# Side-chain replacements in a nanobody designed against a DUF3850 protein

The binder, a nanobody (VHH), covered a surface of strands, loops and a short helix on a DUF3850 domain-containing protein from Bacillota. This surface mixed hydrophobic patches with acidic and basic side chains. All structures and binding outcomes described here came from computation, and none from experiment.

Target sequence: MISVKGDDFKMAEHTRHKLKIKEDFANAIITGDKNFEIRKNDRGFQRGDLIEFVVVDDKGVAHHHEIDEYIYKINYVMNGYGLKNGYVVFGIEDVFK

Starting binder: QVQLQESGGGLVQPGGSLRLSCAASGRTFNARFVSWFRQAPGKEREFVATASWKTGRTFYADSVQGRFTVSRDNAKNTVYLQMNSLKPEDTAVYYCAITVLVRYDGAEDYWGQGTQVTVSS

Co-folded model of the target and the binder:
């Protein structure tokens, strides 16, 4: 019996994205001070999509963090308004509440 | 590396119940989430439910909310999907998946091979 590795979970209507994040931003998300992300929209972020964060250091090495146990849902997406072309701001909320 | 084996699928009448099991073996200490997905013939794979590995918090797809429950037996490294009030629309191959933290690759998913659930008169 062999398990198969995968990247993002694709769903019929929505995607669950795995995003790398620095510790200070993850800390701010956990405290509730930060409830958004600014990202290059190379993945087609849409309202209703899910986000898993992986905390990485400056060398790109993953570290355990409290955020490992959280999944967020994108609840708002916008572009323009001074953002560089190809970038979006999206809001997030904890799916587990 | 983690290996997953689903079991408990079968044929059941509408309105019936079934409990699926997902036995995990290997390096589960870095597990983040365990999830259930399903795929009906000719359709894309569909999210069903997720539980956080350490805290046990859960969330469900709207189509199964209130009918399905994810639980975990810590002693056996086994995750269950209790399915109640089954409908023909629930007919699918059900897969479990576990997301683990991997130092140089970030987060990785491991999938079981699936178990068939058929809801029919």
């Amino acid at each position: 019996m062999i398990s198969v590795k995968g990247d993002d979970f694709k769903m019929a209507e929505h995607t669950r994205h795995k995003l790398k994040i620095k510790e200070d931003f993850a800390n701010a998300i956990i405290t509730g001070d930060k409830n958004f992300e600014i990202r290059k929209n190379d993945r087609g972020f849409q309202r209703g999509d899910l986000i898993e964060f992986v905390v990485v250091d400056d060398k790109g090495v993953a570290h355990h963090h409290e955020i490992d146990e959280y999944i967020y849902k994108i609840n708002y997406v916008m572009n323009g308004y001074g953002l560089k072309n190809g970038y979006v701001v999206f809001g997030i909320e904890d799916v587990f509440k | 590396q983690v290996q997953l084996q689903e079991s408990g699928g079968g044929l059941v009448q509408p309105g019936g119940s079934l409990r699926l099991s997902c036995a995990a073996s290997g390096r589960t200490f870095n597990a983040r989430f365990v999830s259930w997905f399903r795929q009906a013939p000719g359709k894309e794979r569909e999210f069903v439910a997720t539980a956080s590995w350490k805290t046990g918090r859960t969330f469900y797809a709207d189509s199964v909310q209130g009918r399905f429950t994810v639980s975990r037996d810590n002693a056996k490294n086994t995750v269950y999907l209790q399915m109640n009030s089954l409908k023909p629309e629930d007919t699918a191959v059900y897969y479990c998946a576990i997301t683990v933290l991997v130092r140089y690759d970030g987060a990785e998913d491991y999938w079981g091979q699936g178990t068939q659930v058929t809801v029919s008169s």

Numbering is sequential along each chain, with no antibody scheme applied. Initially, binder CDR1 and CDR2 lay against the target region around E69, Y70, I71 and F96, while CDR3 reached target K5, K18 and the V61 to H64 loop. Each round's replacements were made in the running best, which changed only where stated.

## Round 1: T99->E + R103->K

Mutant T99->E + R103->K had diminished predicted binding. In CDR3, T99 had only grazed the target, whereas E99 formed a salt bridge with target R16 but sat near the like-charged E52. K103 lost the arginine's packing on target V61 and backbone hydrogen bond with A62. The pose shifted, and neither replacement could be blamed alone.

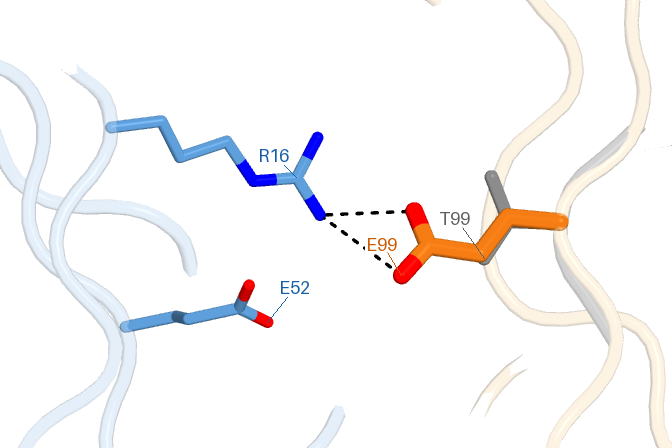
T99->E near target R16 and E52, with the old binder laid onto the new pose; close-ups show old side chains gray, new ones orange and target residues blue. Here and below, any dashes link polar atoms that lie close in one sampled model; some don't hold up in repeat predictions, and the text doesn't count them.

## Round 2: F33->Y + R57->F

The sequence containing F33->Y + R57->F was predicted to bind far more loosely, and could not be placed reliably. CDR1 F33 had packed against target E52, E69, Y70, I71 and F96. CDR2 R57 had rested on target Y70 and F96 while pairing with D94. A hydroxyl in a snug site, the removal of a charge, or both may have been responsible.

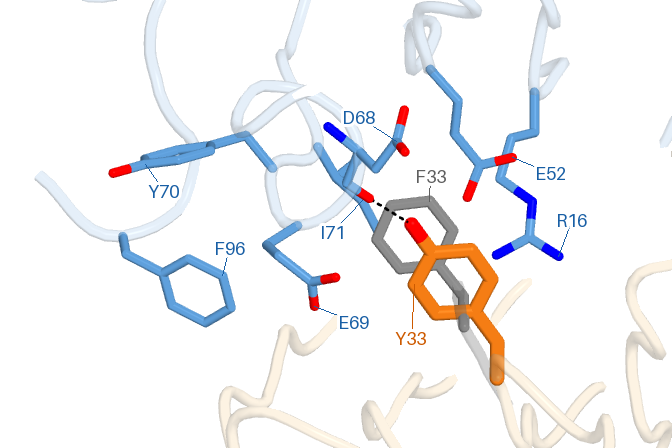
F33->Y among target E52, E69, Y70, I71 and F96.

## Round 3: F33->E + F59->G

For F33->E + F59->G, the computed result was a large loss relative to the running best, with no dependable pose. CDR2 F59 had covered target L50, V95 and F96. Together the replacements removed two aromatic rings from hydrophobic surface and introduced an acid where target E52 and E69 would probably repel it.

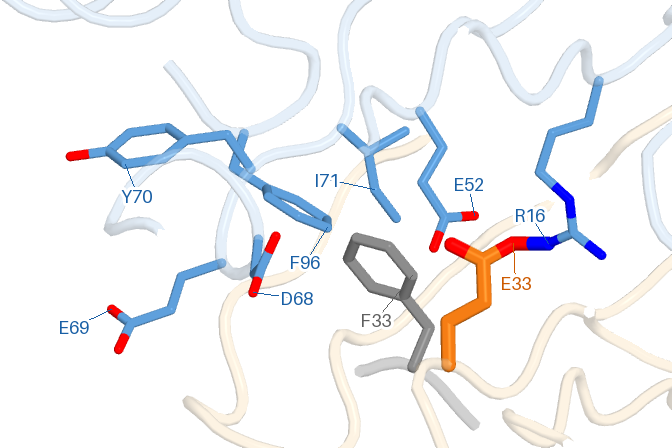
F33->E with target E52, D68, E69, I71 and F96.

## Round 4: S52->N + R103->K

For the S52->N + R103->K variant, modelled binding deteriorated. CDR2 S52 had packed on target E69, and N52 hydrogen-bonded to its backbone instead. K103 kept the arginine's contacts this time, but binder R32 lost its salt bridge with target E52. Disturbance of CDR1 may therefore have outweighed the new bond.

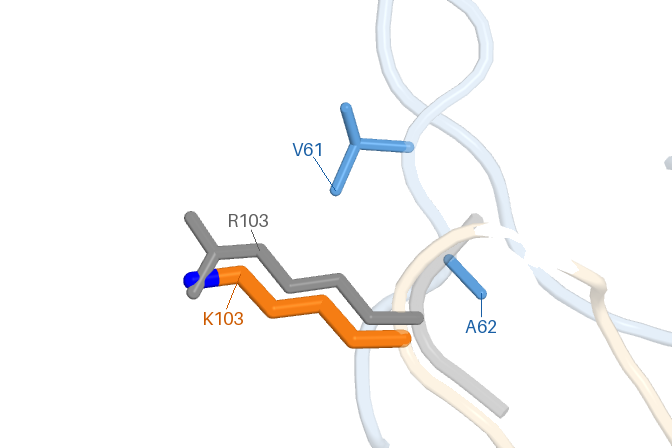
R103->K beside target V61 and A62.

## Round 5: S52->D

Mutant S52->D showed greatly diminished predicted binding, and its placement was uncertain. The serine had touched target E69, so aspartate probably brought like charges together in a spot suited to a small, neutral residue.

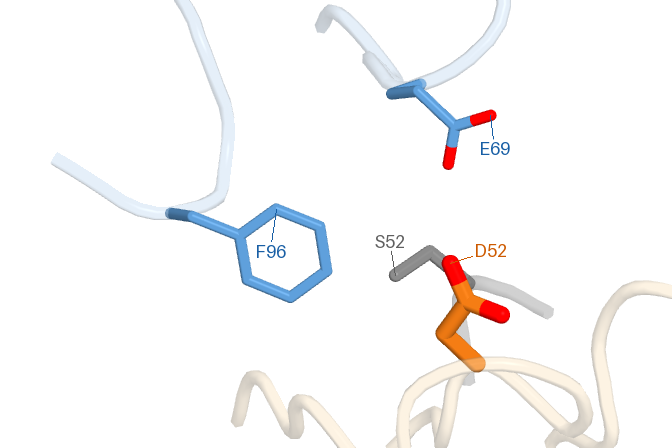
S52->D near target E69 and F96.

## Round 6: T58->Q + L101->E

The sequence containing T58->Q + L101->E bound much more loosely in the model. CDR2 position 58 only brushed target F96 with either side chain. CDR3 L101 had packed on target A62 and H64; E101 kept A62 but approached the acidic D68. Binder N30 also lost its hold on target H64. Repulsion at 101 was the likelier cause, although it was not tested alone.

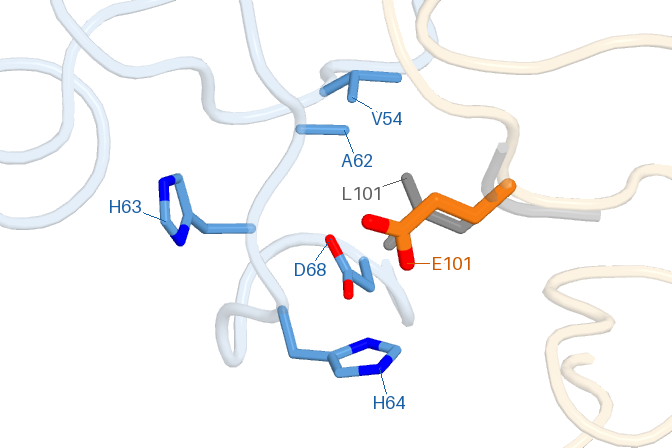
L101->E with target V54, A62, H63, H64 and D68.

## Round 7: F59->L

For F59->L, the predicted result was approximate parity with the running best, and the replacement was not kept. Leucine gave up target L50 but still packed on V95 and F96, and binder T50 and S52 gained packing on target F96. A smaller hydrophobic side chain apparently sufficed.

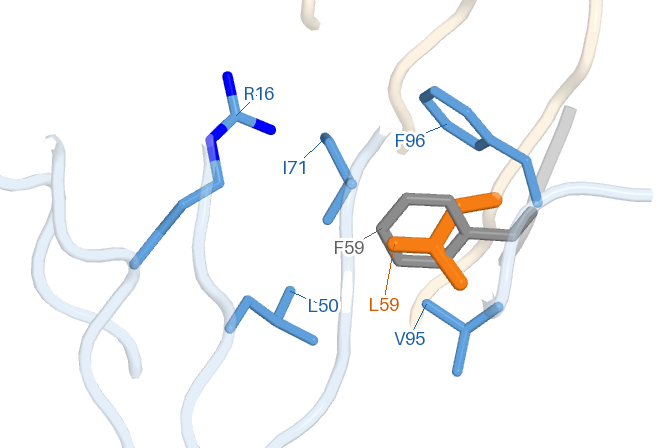
F59->L against target L50, I71, V95 and F96.

## Round 8: R57->S

For the R57->S variant, binding was expected to deteriorate. Serine still touched target F96 but lost the packing on Y70 and the salt bridge with D94. Binder S52 and K54 also lost contacts with target E69. Arginine's length and charge probably helped seat CDR2.

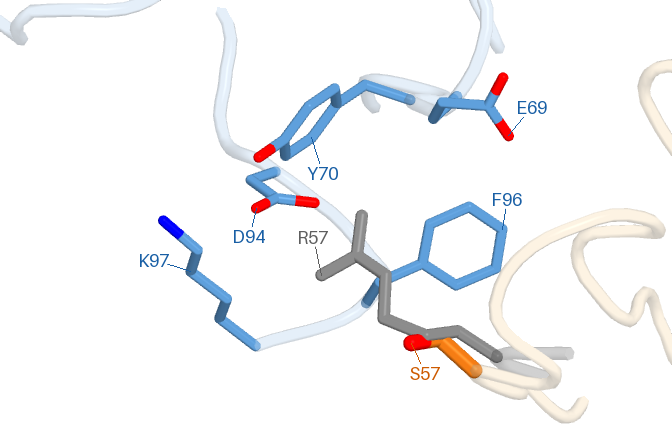
R57->S near target E69, Y70, D94 and F96.

## Round 9: R57->I + F59->Y

Mutant R57->I + F59->Y had sharply diminished computed binding and no trustworthy pose. Isoleucine could not pair with target D94 as arginine had, and tyrosine added a hydroxyl to the ring that had covered target L50, V95 and F96. Their effects could not be separated.

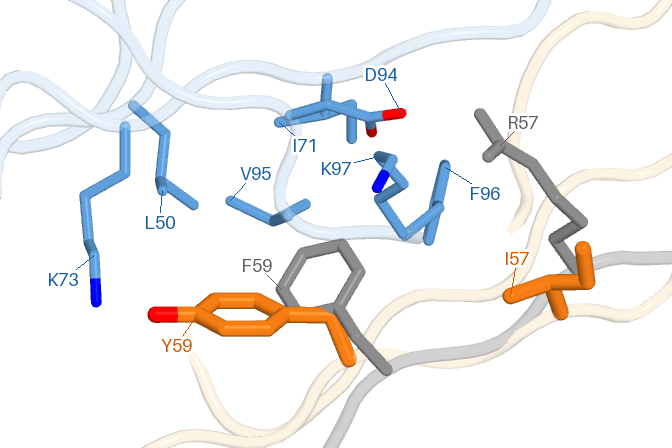
R57->I + F59->Y with target L50, D94, V95 and F96.

## Round 10: S52->G + D109->L

The sequence containing S52->G + D109->L was predicted to bind more loosely, and in a different pose. G52 scarcely reached target E69. CDR3 D109 had packed on target G6 and F9, bonded to the G6 backbone and paired with K18, whereas L109 made no lasting contact. Losing that charge pair may have helped dislodge the loop.

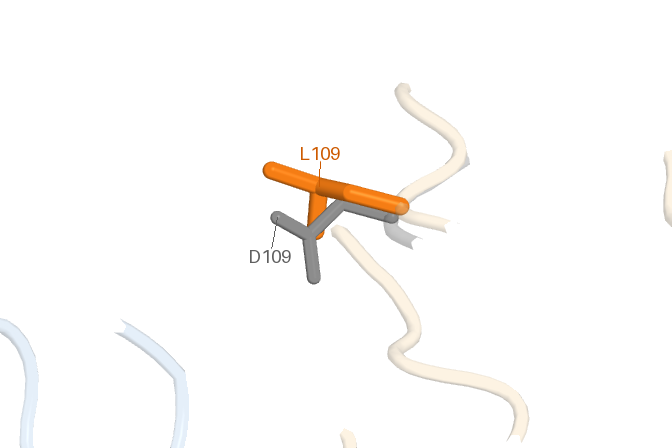
D109->L, with the old binder laid onto the new pose and no target residue near enough to draw.

## Round 11: Y104->E + D109->Y

For Y104->E + D109->Y, the modelled result was a loss relative to the running best. In CDR3, E104 gave up the tyrosine's packing on target V61. Y109 packed on target G6, F9 and E52 and hydrogen-bonded to E52, but this apparently did not offset losing the V61 contact and the K18 salt bridge.

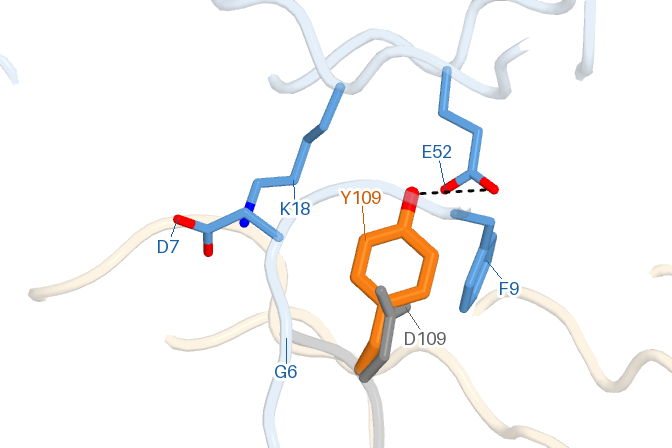
D109->Y among target G6, D7, F9, K18 and E52.

## Round 12: F33->K

For the F33->K variant, predicted binding deteriorated severely, leaving the pose unresolved. Lysine might have complemented target E52 and E69, but it lacked the flat ring that had packed on Y70, I71 and F96. With the earlier variants, this suggested a preference for a nonpolar ring at 33.

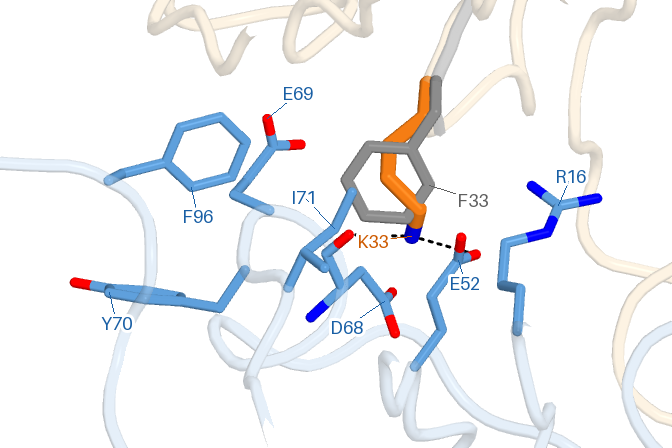
F33->K with target E52, E69, Y70, I71 and F96.

## Round 13: V102->S + E108->K

Mutant V102->S + E108->K showed enhanced predicted binding and became the running best. In CDR3, position 102 lay only marginally against target A62 before and after. K108 gave up the glutamate's packing and salt bridge with target K5, and binder D109 lost its backbone bond to target G6. These contacts did not explain the gain.

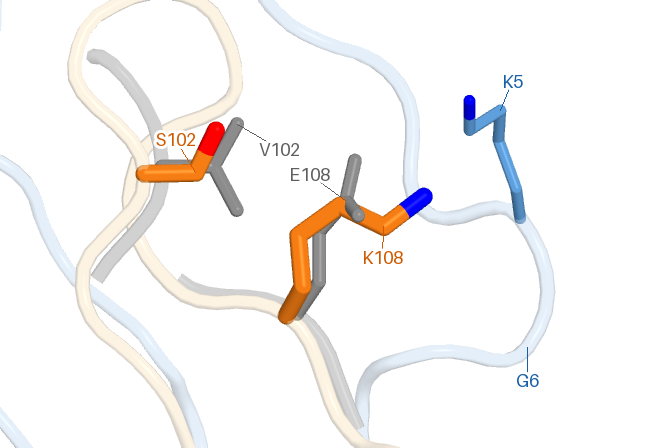
V102->S + E108->K with target K5 and G6.

## Round 14: D109->W

The sequence containing D109->W was computed to bind far more loosely, without a reliable pose. In the running best, D109 held the target through its salt bridge with K18. Tryptophan removed that charge, as leucine and tyrosine had, and its bulk may have added crowding.

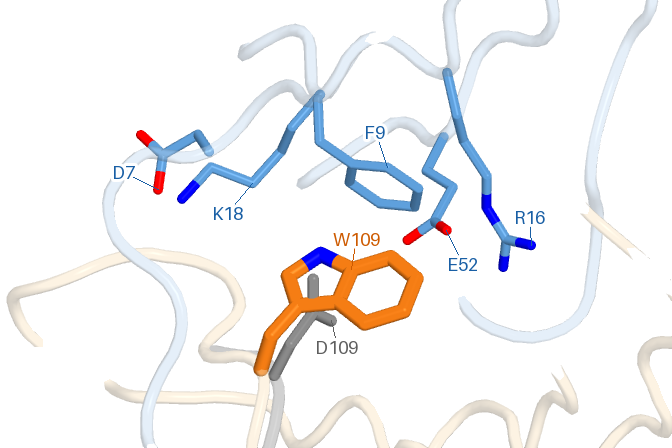
D109->W near target D7, F9, R16, K18 and E52.

## Round 15: T58->I + T99->E

For T58->I + T99->E, the predicted result was a gain, and both replacements entered the running best. I58, like threonine, only skimmed target F96. E99 turned a marginal contact into a salt bridge with target K18, though still close to E52. In round 1 it had paired with target R16, in a different background and alongside R103->K. The K18 pairing plausibly helped, but it was not isolated.

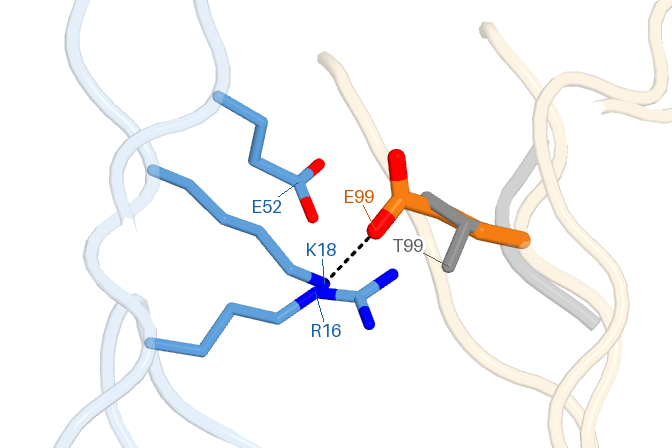
T99->E with target R16, K18 and E52.

## Round 16: A31->F

For the A31->F variant, binding was predicted to deteriorate. CDR1 A31 had lightly touched target E69, and phenylalanine found no stable partner. Its binder neighbors N30 and R32 lost their contacts with target H64 and the salt bridge with D68, respectively, suggesting that the ring unsettled the loop.

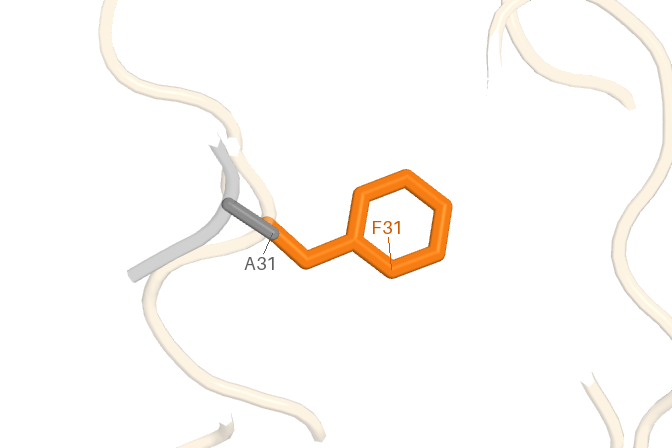
A31->F, with no target residue near enough to draw.

## Round 17: G106->Y

Mutant G106->Y had enhanced modelled binding and became the running best. CDR3 G106 had hardly reached target A62. Tyrosine packed on target K20, V54, V56 and A62 and hydrogen-bonded to the G60 backbone, while binder A107 gained packing and a backbone bond with target K18. The ring appeared to cover unused hydrophobic surface while finding a partner for its hydroxyl.

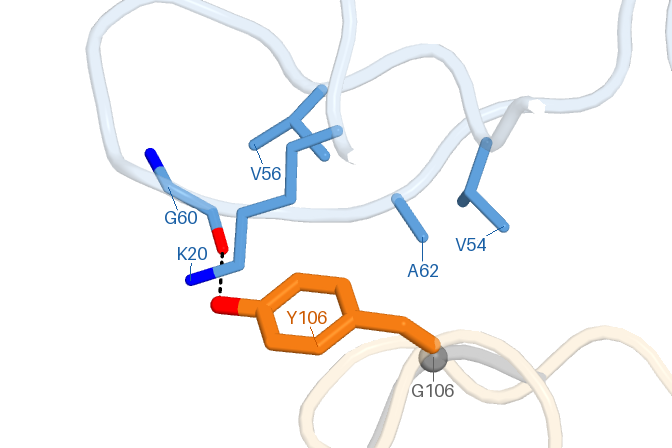
G106->Y against target K20, V54, V56, G60 and A62.

## Round 18: I58->A + E99->S

The sequence containing I58->A + E99->S was expected to bind much more loosely. A58 stayed peripheral to target F96, and S99 lost the salt bridge with target K18. Binder W53 and K54 also lost backbone bonds to target E69. The result supported the pair from round 15 without showing which member mattered more.

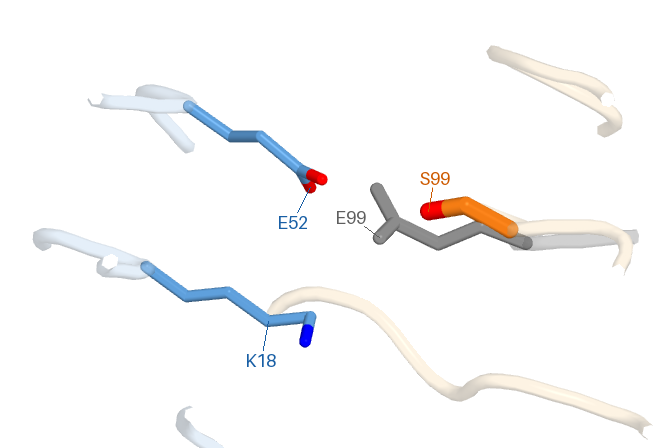
E99->S near target K18 and E52.

## The final design

The best design overall came from round 17 and carried T58->I + T99->E + V102->S + G106->Y + E108->K. Its predicted binding was far better than that of the starting binder, and its interface was modelled with confidence.

Final binder: QVQLQESGGGLVQPGGSLRLSCAASGRTFNARFVSWFRQAPGKEREFVATASWKTGRIFYADSVQGRFTVSRDNAKNTVYLQMNSLKPEDTAVYYCAIEVLSRYDYAKDYWGQGTQVTVSS

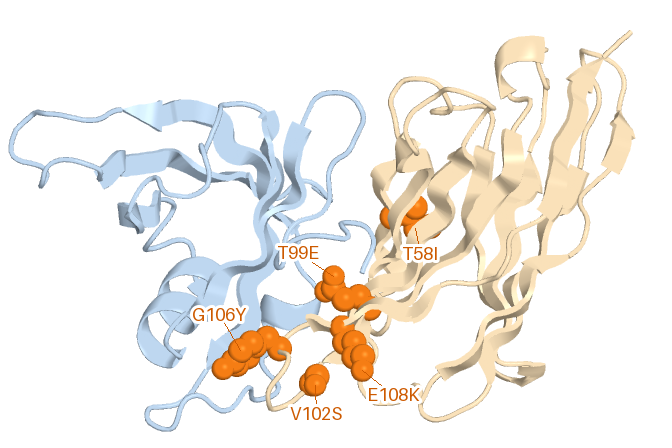
The final complex, with the target pale blue, the binder pale orange and side chains that differ from the start as orange spheres.

## What this target wants from a binder

The predictions favored hydrophobic cover of the target surface around Y70, I71, V95 and F96, supplied by binder phenylalanine at 33 and phenylalanine or leucine at 59. They favored arginine at 57 to reach target D94, and a small, neutral serine at 52. Binder R32, never replaced, paired with target E52 and D68.

In CDR3, they favored tyrosine at 106 over target V54 and V56, and aspartate at 109 facing target K18, probably helped by glutamate at 99. Binder L101, R103 and Y104 held the target's V61 to H64 loop and appeared worth keeping, although none was replaced alone.

The predictions disfavored charge at binder position 33, acids near target D68 and E69, a bulky ring at 31, and uncharged bulk at 109. Added contacts did not ensure a predicted gain, and several losses coincided with CDR1 or CDR2 loosening its hold on target H64, D68 or E69.